User: The target is a sigma factor from Micromonospora, possibly only one domain of it. Sigma factors guide bacterial RNA polymerase to promoters. The binder is a nanobody of 123 residues. All structures and binding effects discussed here are computed; none come from measurements.
Target sequence: MDEDERARLAEFVGSRTPALMRVAYLLTGDRNAAEDLFQSALARTIPKWETIRHADPEGYLRVVMYREQISWWRRLHGGSATDAAPR
Starting nanobody, the first parent sequence: QVQLVESGGGLVQAGGSLRLSCAASGRTIILYPMAWFRQAPGKEREFVAAVGIAGITDYADSVKGRFTISRDNAKNTVFLQMNSLKPEDTAVYYCAADLGSTRRRTSSAYDYWGQGTQVTVSS

The two are predicted to dock like this:
Amino acid sequence: MDEDERARLAEFVGSRTPALMRVAYLLTGDRNAAEDLFQSALARTIPKWETIRHADPEGYLRVVMYREQISWWRRLHGGSATDAAPR
Amino acid sequence: QVQLVESGGGLVQAGGSLRLSCAASGRTIILYPMAWFRQAPGKEREFVAAVGIAGITDYADSVKGRFTISRDNAKNTVFLQMNSLKPEDTAVYYCAADLGSTRRRTSSAYDYWGQGTQVTVSS
């Protein structure tokens, strides 16, 4: 990522973090967990930034955060959900 | 790789203020928690303040209310505004970056460090 790309990414993050953190907080219920979720989603976005920035980067990030939170929830509860018949 | 360079240290009277800067190069800091630590002669390096990627902050009790950490991702820079300085704030201040996690208070959690900037608070 060159300097111009970094500057554009930083500008996007600076303007959209309040809205994206609100979504992350609604998903997690905890401010620190929300920051973790946002960080994880942003890390997945950076390799694709040049493609995504010309479409809907905020929408992409919301979808990623949603998918990751569902995946985290599944890992917390997933061990017991697959047994349909105990006897 | 990331390189961190602190600046803004100096000699100041008790009750005074200083603003430290930490300029990062080689990598954007946008993904990384950033922190300030300090070390006085003969003492262990201690946590001062940290800021996460979304701006959530954490402060050591000894500096809470007097020091403010902030980040400017566009300038790739982290700041420490230090107000109401006391002689016990005298130390070398280090900027640190954690490339793999959220804000942490332990120095071993941080992968990259600056060379430090001296702050001396006289009575």
What does the site look like?

Reply: It is a helical surface with two characters. Leu9, Ala10, Val13, Leu42, Ala43 and Ile46 of the target offer a nonpolar patch, while Glu35 and Asp36 supply negative charge, with Phe38 and Gln39 close by. Arg6 adds a positive charge at one edge.

In the starting model, numbered sequentially along the chain, the nanobody's CDR1 covers the nonpolar side: Ile30 lies against Leu9, Ala10 and Val13, and Leu31 against Leu42, Ala43 and Ile46. In CDR2, Ile53, Ala54 and Ile56 gather around Glu35, with Ile53 also meeting Phe38 and Gln39. Arg103 in CDR3 forms a salt bridge with Glu35 and a hydrogen bond to Asn32. A mutation joins the parent sequence only if predicted binding becomes stronger.

User: The first step combines p.Thr28Ser in CDR1 with p.Ala54His and p.Gly55Arg in CDR2. What happens?

Reply: The combination is predicted to be strongly deleterious, so the parent sequence stands. Thr28 had rested on target Arg6, and Ala54 had sat among Met21, Glu35 and Phe38, with its backbone hydrogen-bonded to Glu35. Gly55 only grazed Glu35. None of the three replacements can be placed reliably in the model. Two bulky side chains may be too large for this close-fitting part of CDR2, but the step cannot separate their effects from that of Ser28.

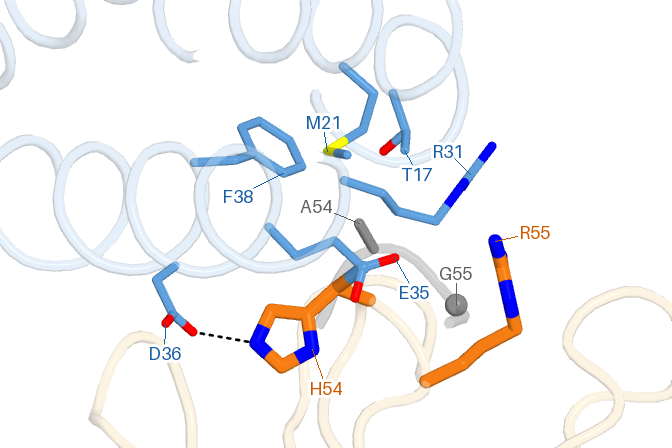
Close-up of p.Ala54His and p.Gly55Arg, with old side chains gray, new ones orange and target residues, including Met21, Glu35 and Phe38, blue. These views use one predicted model apiece and draw its polar contacts as dashes; the text goes by what most predictions agree on, which may be fewer bonds.

User: Next is p.Gly52Met, also in CDR2. Does a larger nonpolar side chain help there?

Reply: No, this mutation is predicted to be deleterious and is not kept. Gly52 has no side chain and makes only slight contact with target Glu35. Methionine's position is uncertain in the model, so no replacement contact can be credited. One inference is that there is little room for a side chain here.

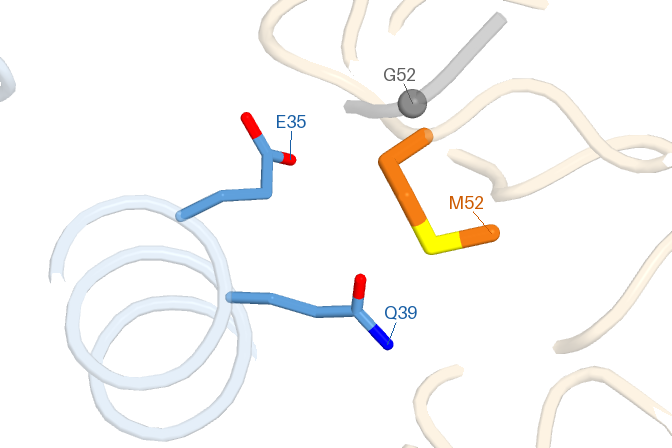
Close-up of p.Gly52Met near target residues Glu35 and Gln39.

User: What about p.Thr102Ser in CDR3, a small polar residue for another?

Reply: It is predicted to be neutral, and the parent sequence is unchanged. Thr102 lightly touched Asp36 and Gln39; Ser102 hydrogen-bonds to Asp36 and sits against it. Meanwhile, the backbone hydrogen bond from binder Ile53 to Glu35 disappears. The gain and the loss may roughly offset each other.

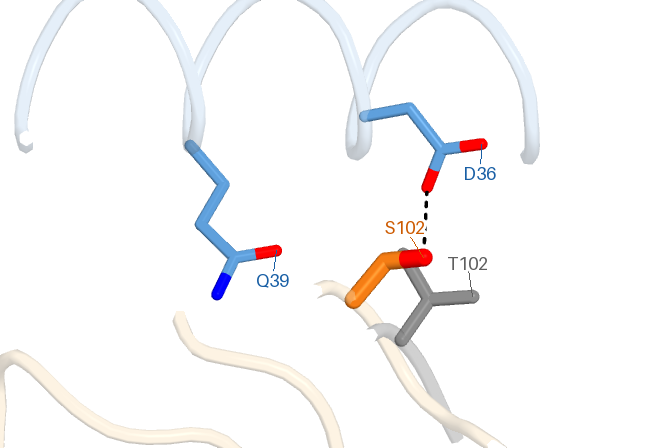
Close-up of p.Thr102Ser near target residues Asp36 and Gln39.

User: The following step joins p.Leu31Ile in CDR1 with p.Gly52Lys and p.Gly55Asn in CDR2. Could lysine exploit the acidic surface?

Reply: Predicted binding is weaker, and none of the three is carried forward. Lys52 does form a salt bridge with Glu35, and Ile31 keeps Leu31's nonpolar contacts with Leu42, Ala43 and Ile46. But residue 31 loses its backbone hydrogen bond to Gln39, Ile53 and Ala54 lose theirs to Glu35, and Asn55 finds no lasting partner. The new charge pair perhaps does not repay those losses, though the step cannot assign blame to one mutation.

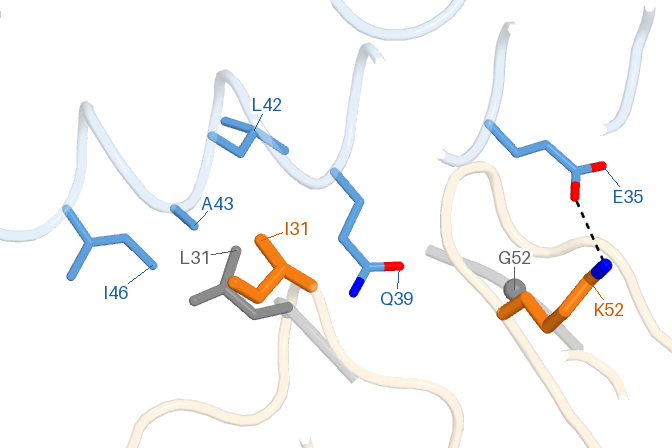
Close-up of p.Leu31Ile and p.Gly52Lys with target residues Glu35, Gln39, Leu42, Ala43 and Ile46.

User: Then p.Ile56Leu, at the end of CDR2?

Reply: This one is predicted to be neutral, so the parent sequence keeps isoleucine. Ile56 lies against target Arg31 and Glu35, and Leu56 does the same. The two side chains are equal in size and both nonpolar, which plausibly explains the small effect.

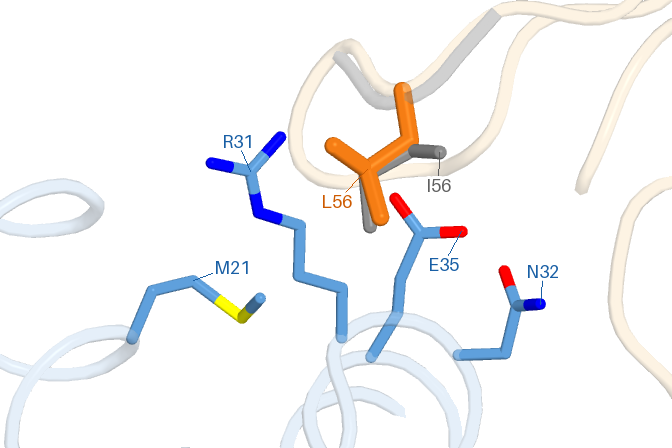
Close-up of p.Ile56Leu beside target residues Met21, Arg31, Asn32 and Glu35.

User: Back at position 52, how does the polar p.Gly52Asn fare?

Reply: It is predicted to be deleterious, and glycine stays. Asn52 could in principle hydrogen-bond with nearby Glu35, but the model does not place it with confidence. Since asparagine is polar and methionine is not, the shared problem may be the presence of a side chain rather than its polarity.

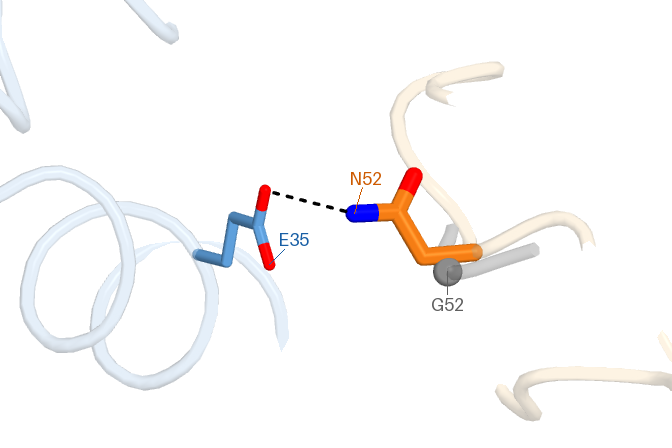
Close-up of p.Gly52Asn near target residue Glu35.

User: Now p.Thr28Val in CDR1 comes together with p.Gly52Lys and p.Ala54Leu in CDR2. What is the outcome?

Reply: Predicted binding is weaker, and the parent sequence is retained. Val28 loses Thr28's contact with Arg6. Lys52 pairs with Asp36, while Leu54 reaches Thr17, Met21 and Glu35 but gives up Phe38 and the backbone hydrogen bond to Glu35. The whole nanobody also shifts, moving Leu31 from Leu42 towards Leu9 and Val13. The larger residue at 54 may disturb the fit, but three mutations changed at once.

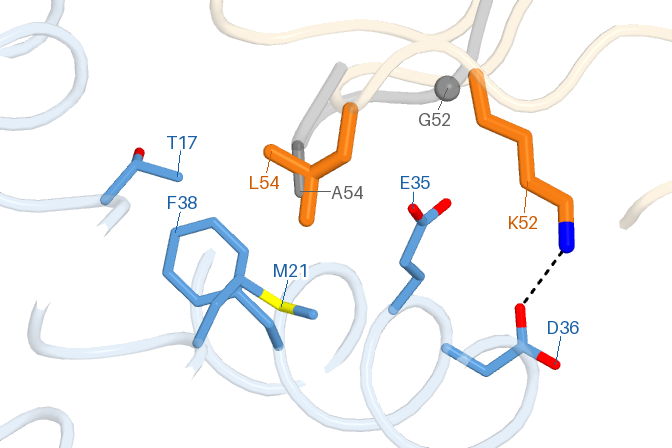
Close-up of p.Gly52Lys and p.Ala54Leu with target residues Thr17, Met21, Glu35, Asp36 and Phe38.

User: Position 56 again, this time p.Ile56Val. Does the shorter side chain matter?

Reply: It is predicted to be beneficial, and Val56 enters the parent sequence. Valine still lies against Arg31 and Glu35, adds Asn32, and its backbone hydrogen-bonds to Glu35. The pose shifts too: Leu31 now meets Leu9, losing Leu42 and its backbone bond to Gln39, while Arg27 comes to rest on Arg6 despite their like charges. Valine's smaller size may allow the closer approach to Glu35.

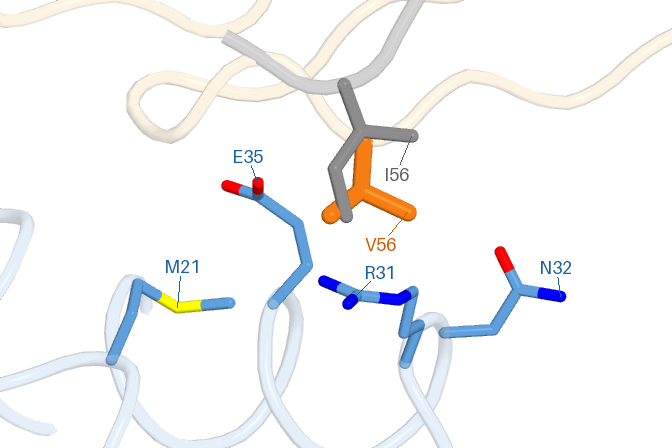
Close-up of p.Ile56Val with target residues Met21, Arg31, Asn32 and Glu35.

User: With Val56 in place, what does p.Ile53Asn do in CDR2?

Reply: The mutation is predicted to be deleterious; Ile53 remains. Asn53 keeps the backbone hydrogen bond to Glu35 and the contact with Phe38, but no longer packs against Gln39. Arg27 also leaves Arg6. A likely reason is that a polar side chain suits the surface of Phe38 less well than isoleucine does.

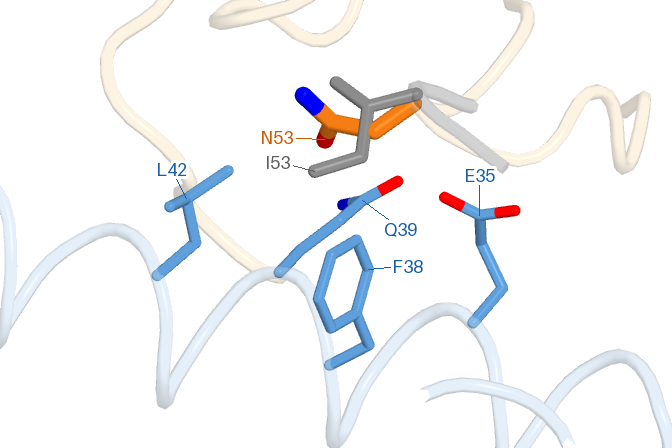
Close-up of p.Ile53Asn with target residues Glu35, Phe38, Gln39 and Leu42.

User: Moving to CDR3, what is predicted for p.Ser101Ala?

Reply: A neutral effect, so Ser101 stays. Serine only brushed Gln39; with alanine, the residue's backbone hydrogen-bonds to Gln39. Both side chains are small, and neither fills much of the neighbouring surface, which may be why the change matters little.

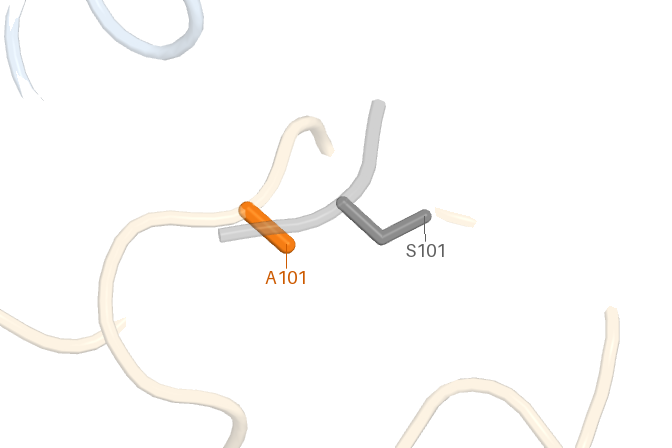
Close-up of p.Ser101Ala, where no target residue is close enough to be drawn.

User: The next step changes three neighbours in CDR3: p.Gly100Ser, p.Ser101Leu and p.Thr102Ser. How do they do together?

Reply: Predicted binding is stronger, and all three join the parent sequence. The clearest change is at 101, where leucine now covers Leu42, Ala43 and Ile46. Ser100 merely grazes Ala43, and Ser102 loses the contact Thr102 had with Asp36. Nonpolar Leu101 meeting a nonpolar patch is the likeliest source of the gain, although the combination does not prove it.

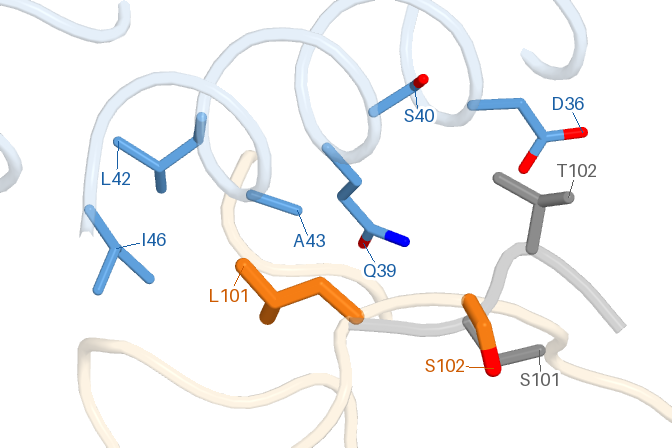
Close-up of p.Ser101Leu and p.Thr102Ser with target residues including Asp36, Gln39, Leu42, Ala43 and Ile46.

User: Against this parent sequence, p.Gly52Lys is tested alone. Does it behave differently without companions?

Reply: It is still predicted to be deleterious, and Gly52 is kept. Lys52 forms a salt bridge with Asp36 and lies along Glu35, and Arg103 gains contact with Gln39. On contacts alone this looks favourable, so they do not explain the result. A cost of fitting any side chain at 52 remains a reasonable inference.

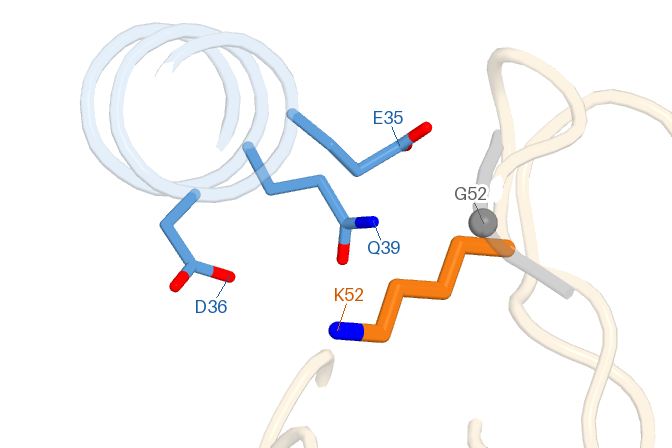
Close-up of p.Gly52Lys with target residues Glu35, Asp36 and Gln39.

User: What follows from p.Leu31Tyr and p.Tyr32Glu in CDR1 with p.Val56Leu in CDR2?

Reply: The trio is predicted to be strongly deleterious, leaving the parent sequence as it was. Leu31 had covered Leu9, Ala10 and Val13, Tyr32 had lightly touched Arg6, and Val56 had held Arg31, Asn32 and Glu35. All three new residues are poorly defined in the model. Replacing an aromatic residue with a charged one beside a nonpolar patch may contribute, but nothing here isolates it.

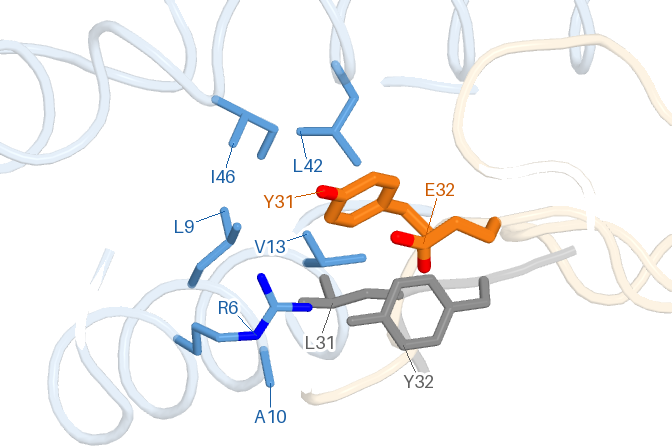
Close-up of p.Leu31Tyr and p.Tyr32Glu with target residues Arg6, Leu9, Ala10, Val13, Leu42 and Ile46.

User: And p.Pro33Gly, at the end of CDR1?

Reply: It is predicted to be neutral and is not adopted. Pro33 scarcely touched Gln39, and Gly33 has no lasting contact. Elsewhere, Ile30 reaches Val13 and Arg103 pairs with Glu35, while Ile53 loses its backbone hydrogen bonds to Glu35 and Gln39. With so little direct contact at 33, a small effect is unsurprising.

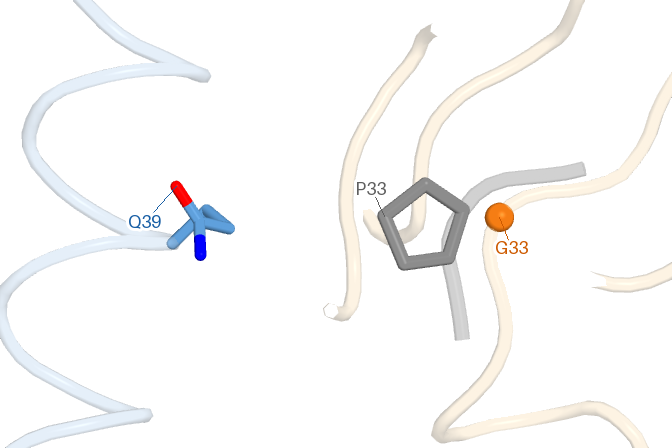
Close-up of p.Pro33Gly near target residue Gln39.

User: Serine is the smallest side chain yet at position 52. What does p.Gly52Ser do?

Reply: Despite its size, it is predicted to be strongly deleterious, so glycine remains. Ser52 hydrogen-bonds to Glu35, but the pose shifts: Arg27 leaves Arg6, and Leu31 trades Leu9 for Leu42. Even a small side chain may upset the fit here, though the contacts do not explain why the predicted loss is so large.

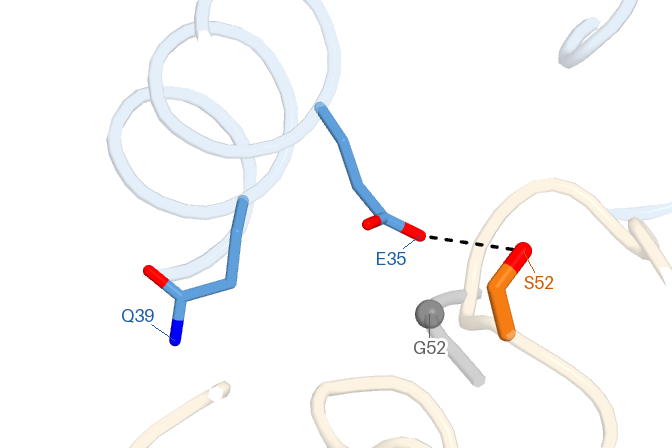
Close-up of p.Gly52Ser with target residues Glu35 and Gln39.

User: The next step takes p.Asp98Asn, p.Ser100Gly and p.Leu101Ser together in CDR3. What is the effect?

Reply: Predicted binding is much weaker, and the parent sequence holds. Ser101 gains a backbone hydrogen bond to Gln39 but loses Leu101's cover over Leu42, Ala43 and Ile46. Positions 98 and 100 have little or no contact either way. Losing the nonpolar side chain at 101 is a plausible cause, but p.Asp98Asn came along and cannot be excluded.

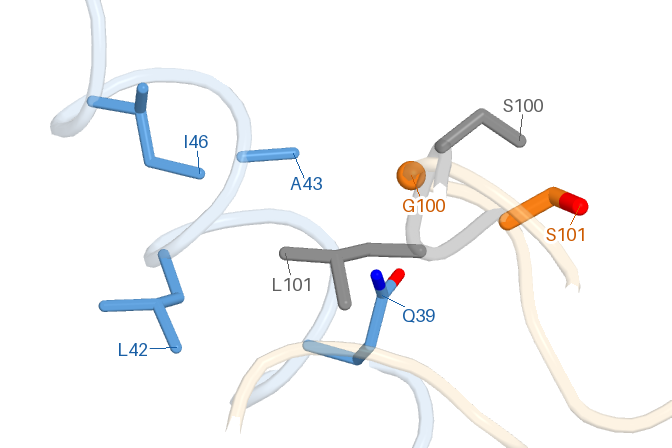
Close-up of p.Ser100Gly and p.Leu101Ser with target residues Gln39, Leu42, Ala43 and Ile46.

User: Now p.Tyr32Arg alone, in CDR1?

Reply: This mutation is predicted to be strongly deleterious, and Tyr32 stays. Tyrosine lightly touched Arg6; Arg32 has no lasting target contact. Leu101 gains Gln39 and Arg103 gains a salt bridge with Glu35, yet these do not compensate. Adding a positive charge near Arg6 may be unfavourable.

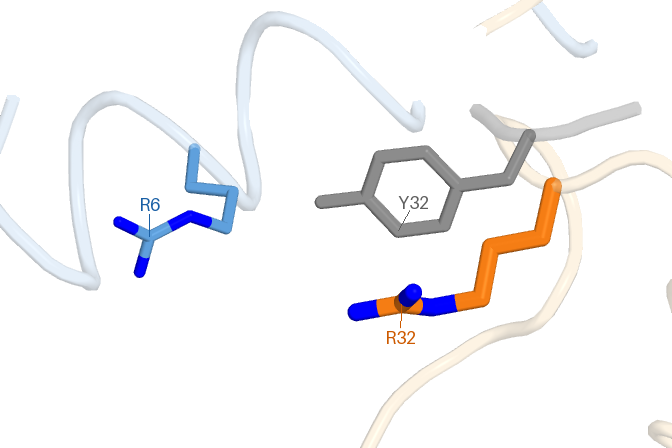
Close-up of p.Tyr32Arg near target residue Arg6.

User: And p.Leu31Tyr, now without the other changes?

Reply: It is predicted to be deleterious, so leucine is kept. Tyr31 still lies against Leu9, Ala10 and Val13, but the backbone hydrogen bond from Gly55 to Glu35 is lost. Tyrosine is bulkier and more polar than leucine, which may suit this nonpolar surface less well.

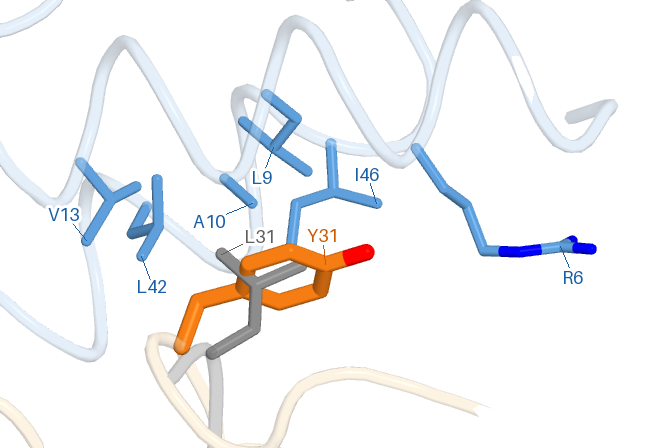
Close-up of p.Leu31Tyr with target residues Arg6, Leu9, Ala10, Val13, Leu42 and Ile46.

User: Finally, p.Leu99Ser in CDR3?

Reply: It is predicted to be beneficial, and Ser99 joins the parent sequence. Neither Leu99 nor Ser99 has a lasting target contact. Instead, Ile30 gains Val13 and Leu101 gains Gln39. The effect therefore seems indirect, and the contacts do not show how it arises.

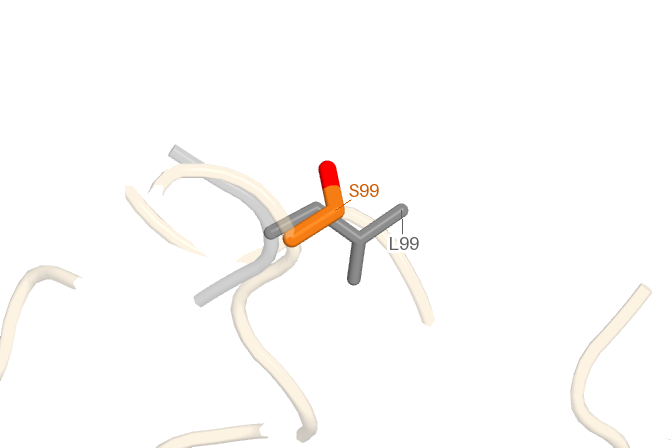
Close-up of p.Leu99Ser, where no target residue is close enough to be drawn.

User: Which sequence is best overall, and what does this target want from a binder?

Reply: The last parent sequence is the best. It carries p.Ile56Val, p.Leu99Ser, p.Gly100Ser, p.Ser101Leu and p.Thr102Ser, and its predicted binding is far stronger than the starting design's, with a confidently modelled interface.
Final sequence: QVQLVESGGGLVQAGGSLRLSCAASGRTIILYPMAWFRQAPGKEREFVAAVGIAGVTDYADSVKGRFTISRDNAKNTVFLQMNSLKPEDTAVYYCAADSSLSRRRTSSAYDYWGQGTQVTVSS

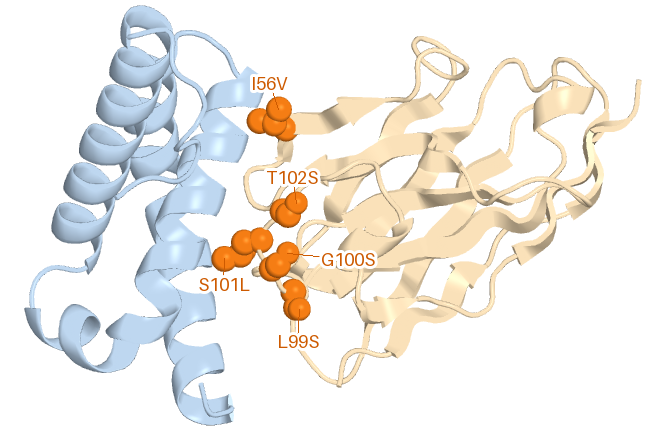
The whole final complex, with the target pale blue, the nanobody pale orange and the side chains that differ from the start shown as orange spheres.

The predictions favor nonpolar side chains over the nonpolar patch. Ile30 and Leu31 cover Leu9, Ala10 and Val13, while Leu101 covers Leu42 and Ala43. Leucine is preferred to tyrosine at 31. At 101, alanine gives no gain over serine, and the case for leucine is strong but rests on combined mutations.

Around Glu35, they favor a compact CDR2. Position 52 should stay glycine: methionine, asparagine, lysine and serine all weaken predicted binding, even when they gain a salt bridge or hydrogen bond. Ala54 and Gly55 also seem best left small, though their replacements were only tried in combinations. Ile53 suits Phe38 and Gln39 better than asparagine does, and valine is the best residue tried at 56.

Near Arg6, keep Tyr32 and avoid arginine there. Arg103 suits the acidic side, bonding to Asn32 and pairing with Asp36 in the final model, but it was never varied. Position 33 tolerates glycine, and serine at 99 helps for reasons the contacts leave open. The broad lesson is to match nonpolar with nonpolar, keep CDR2 slim beside Glu35, and not assume that an added charge pair or hydrogen bond will strengthen binding.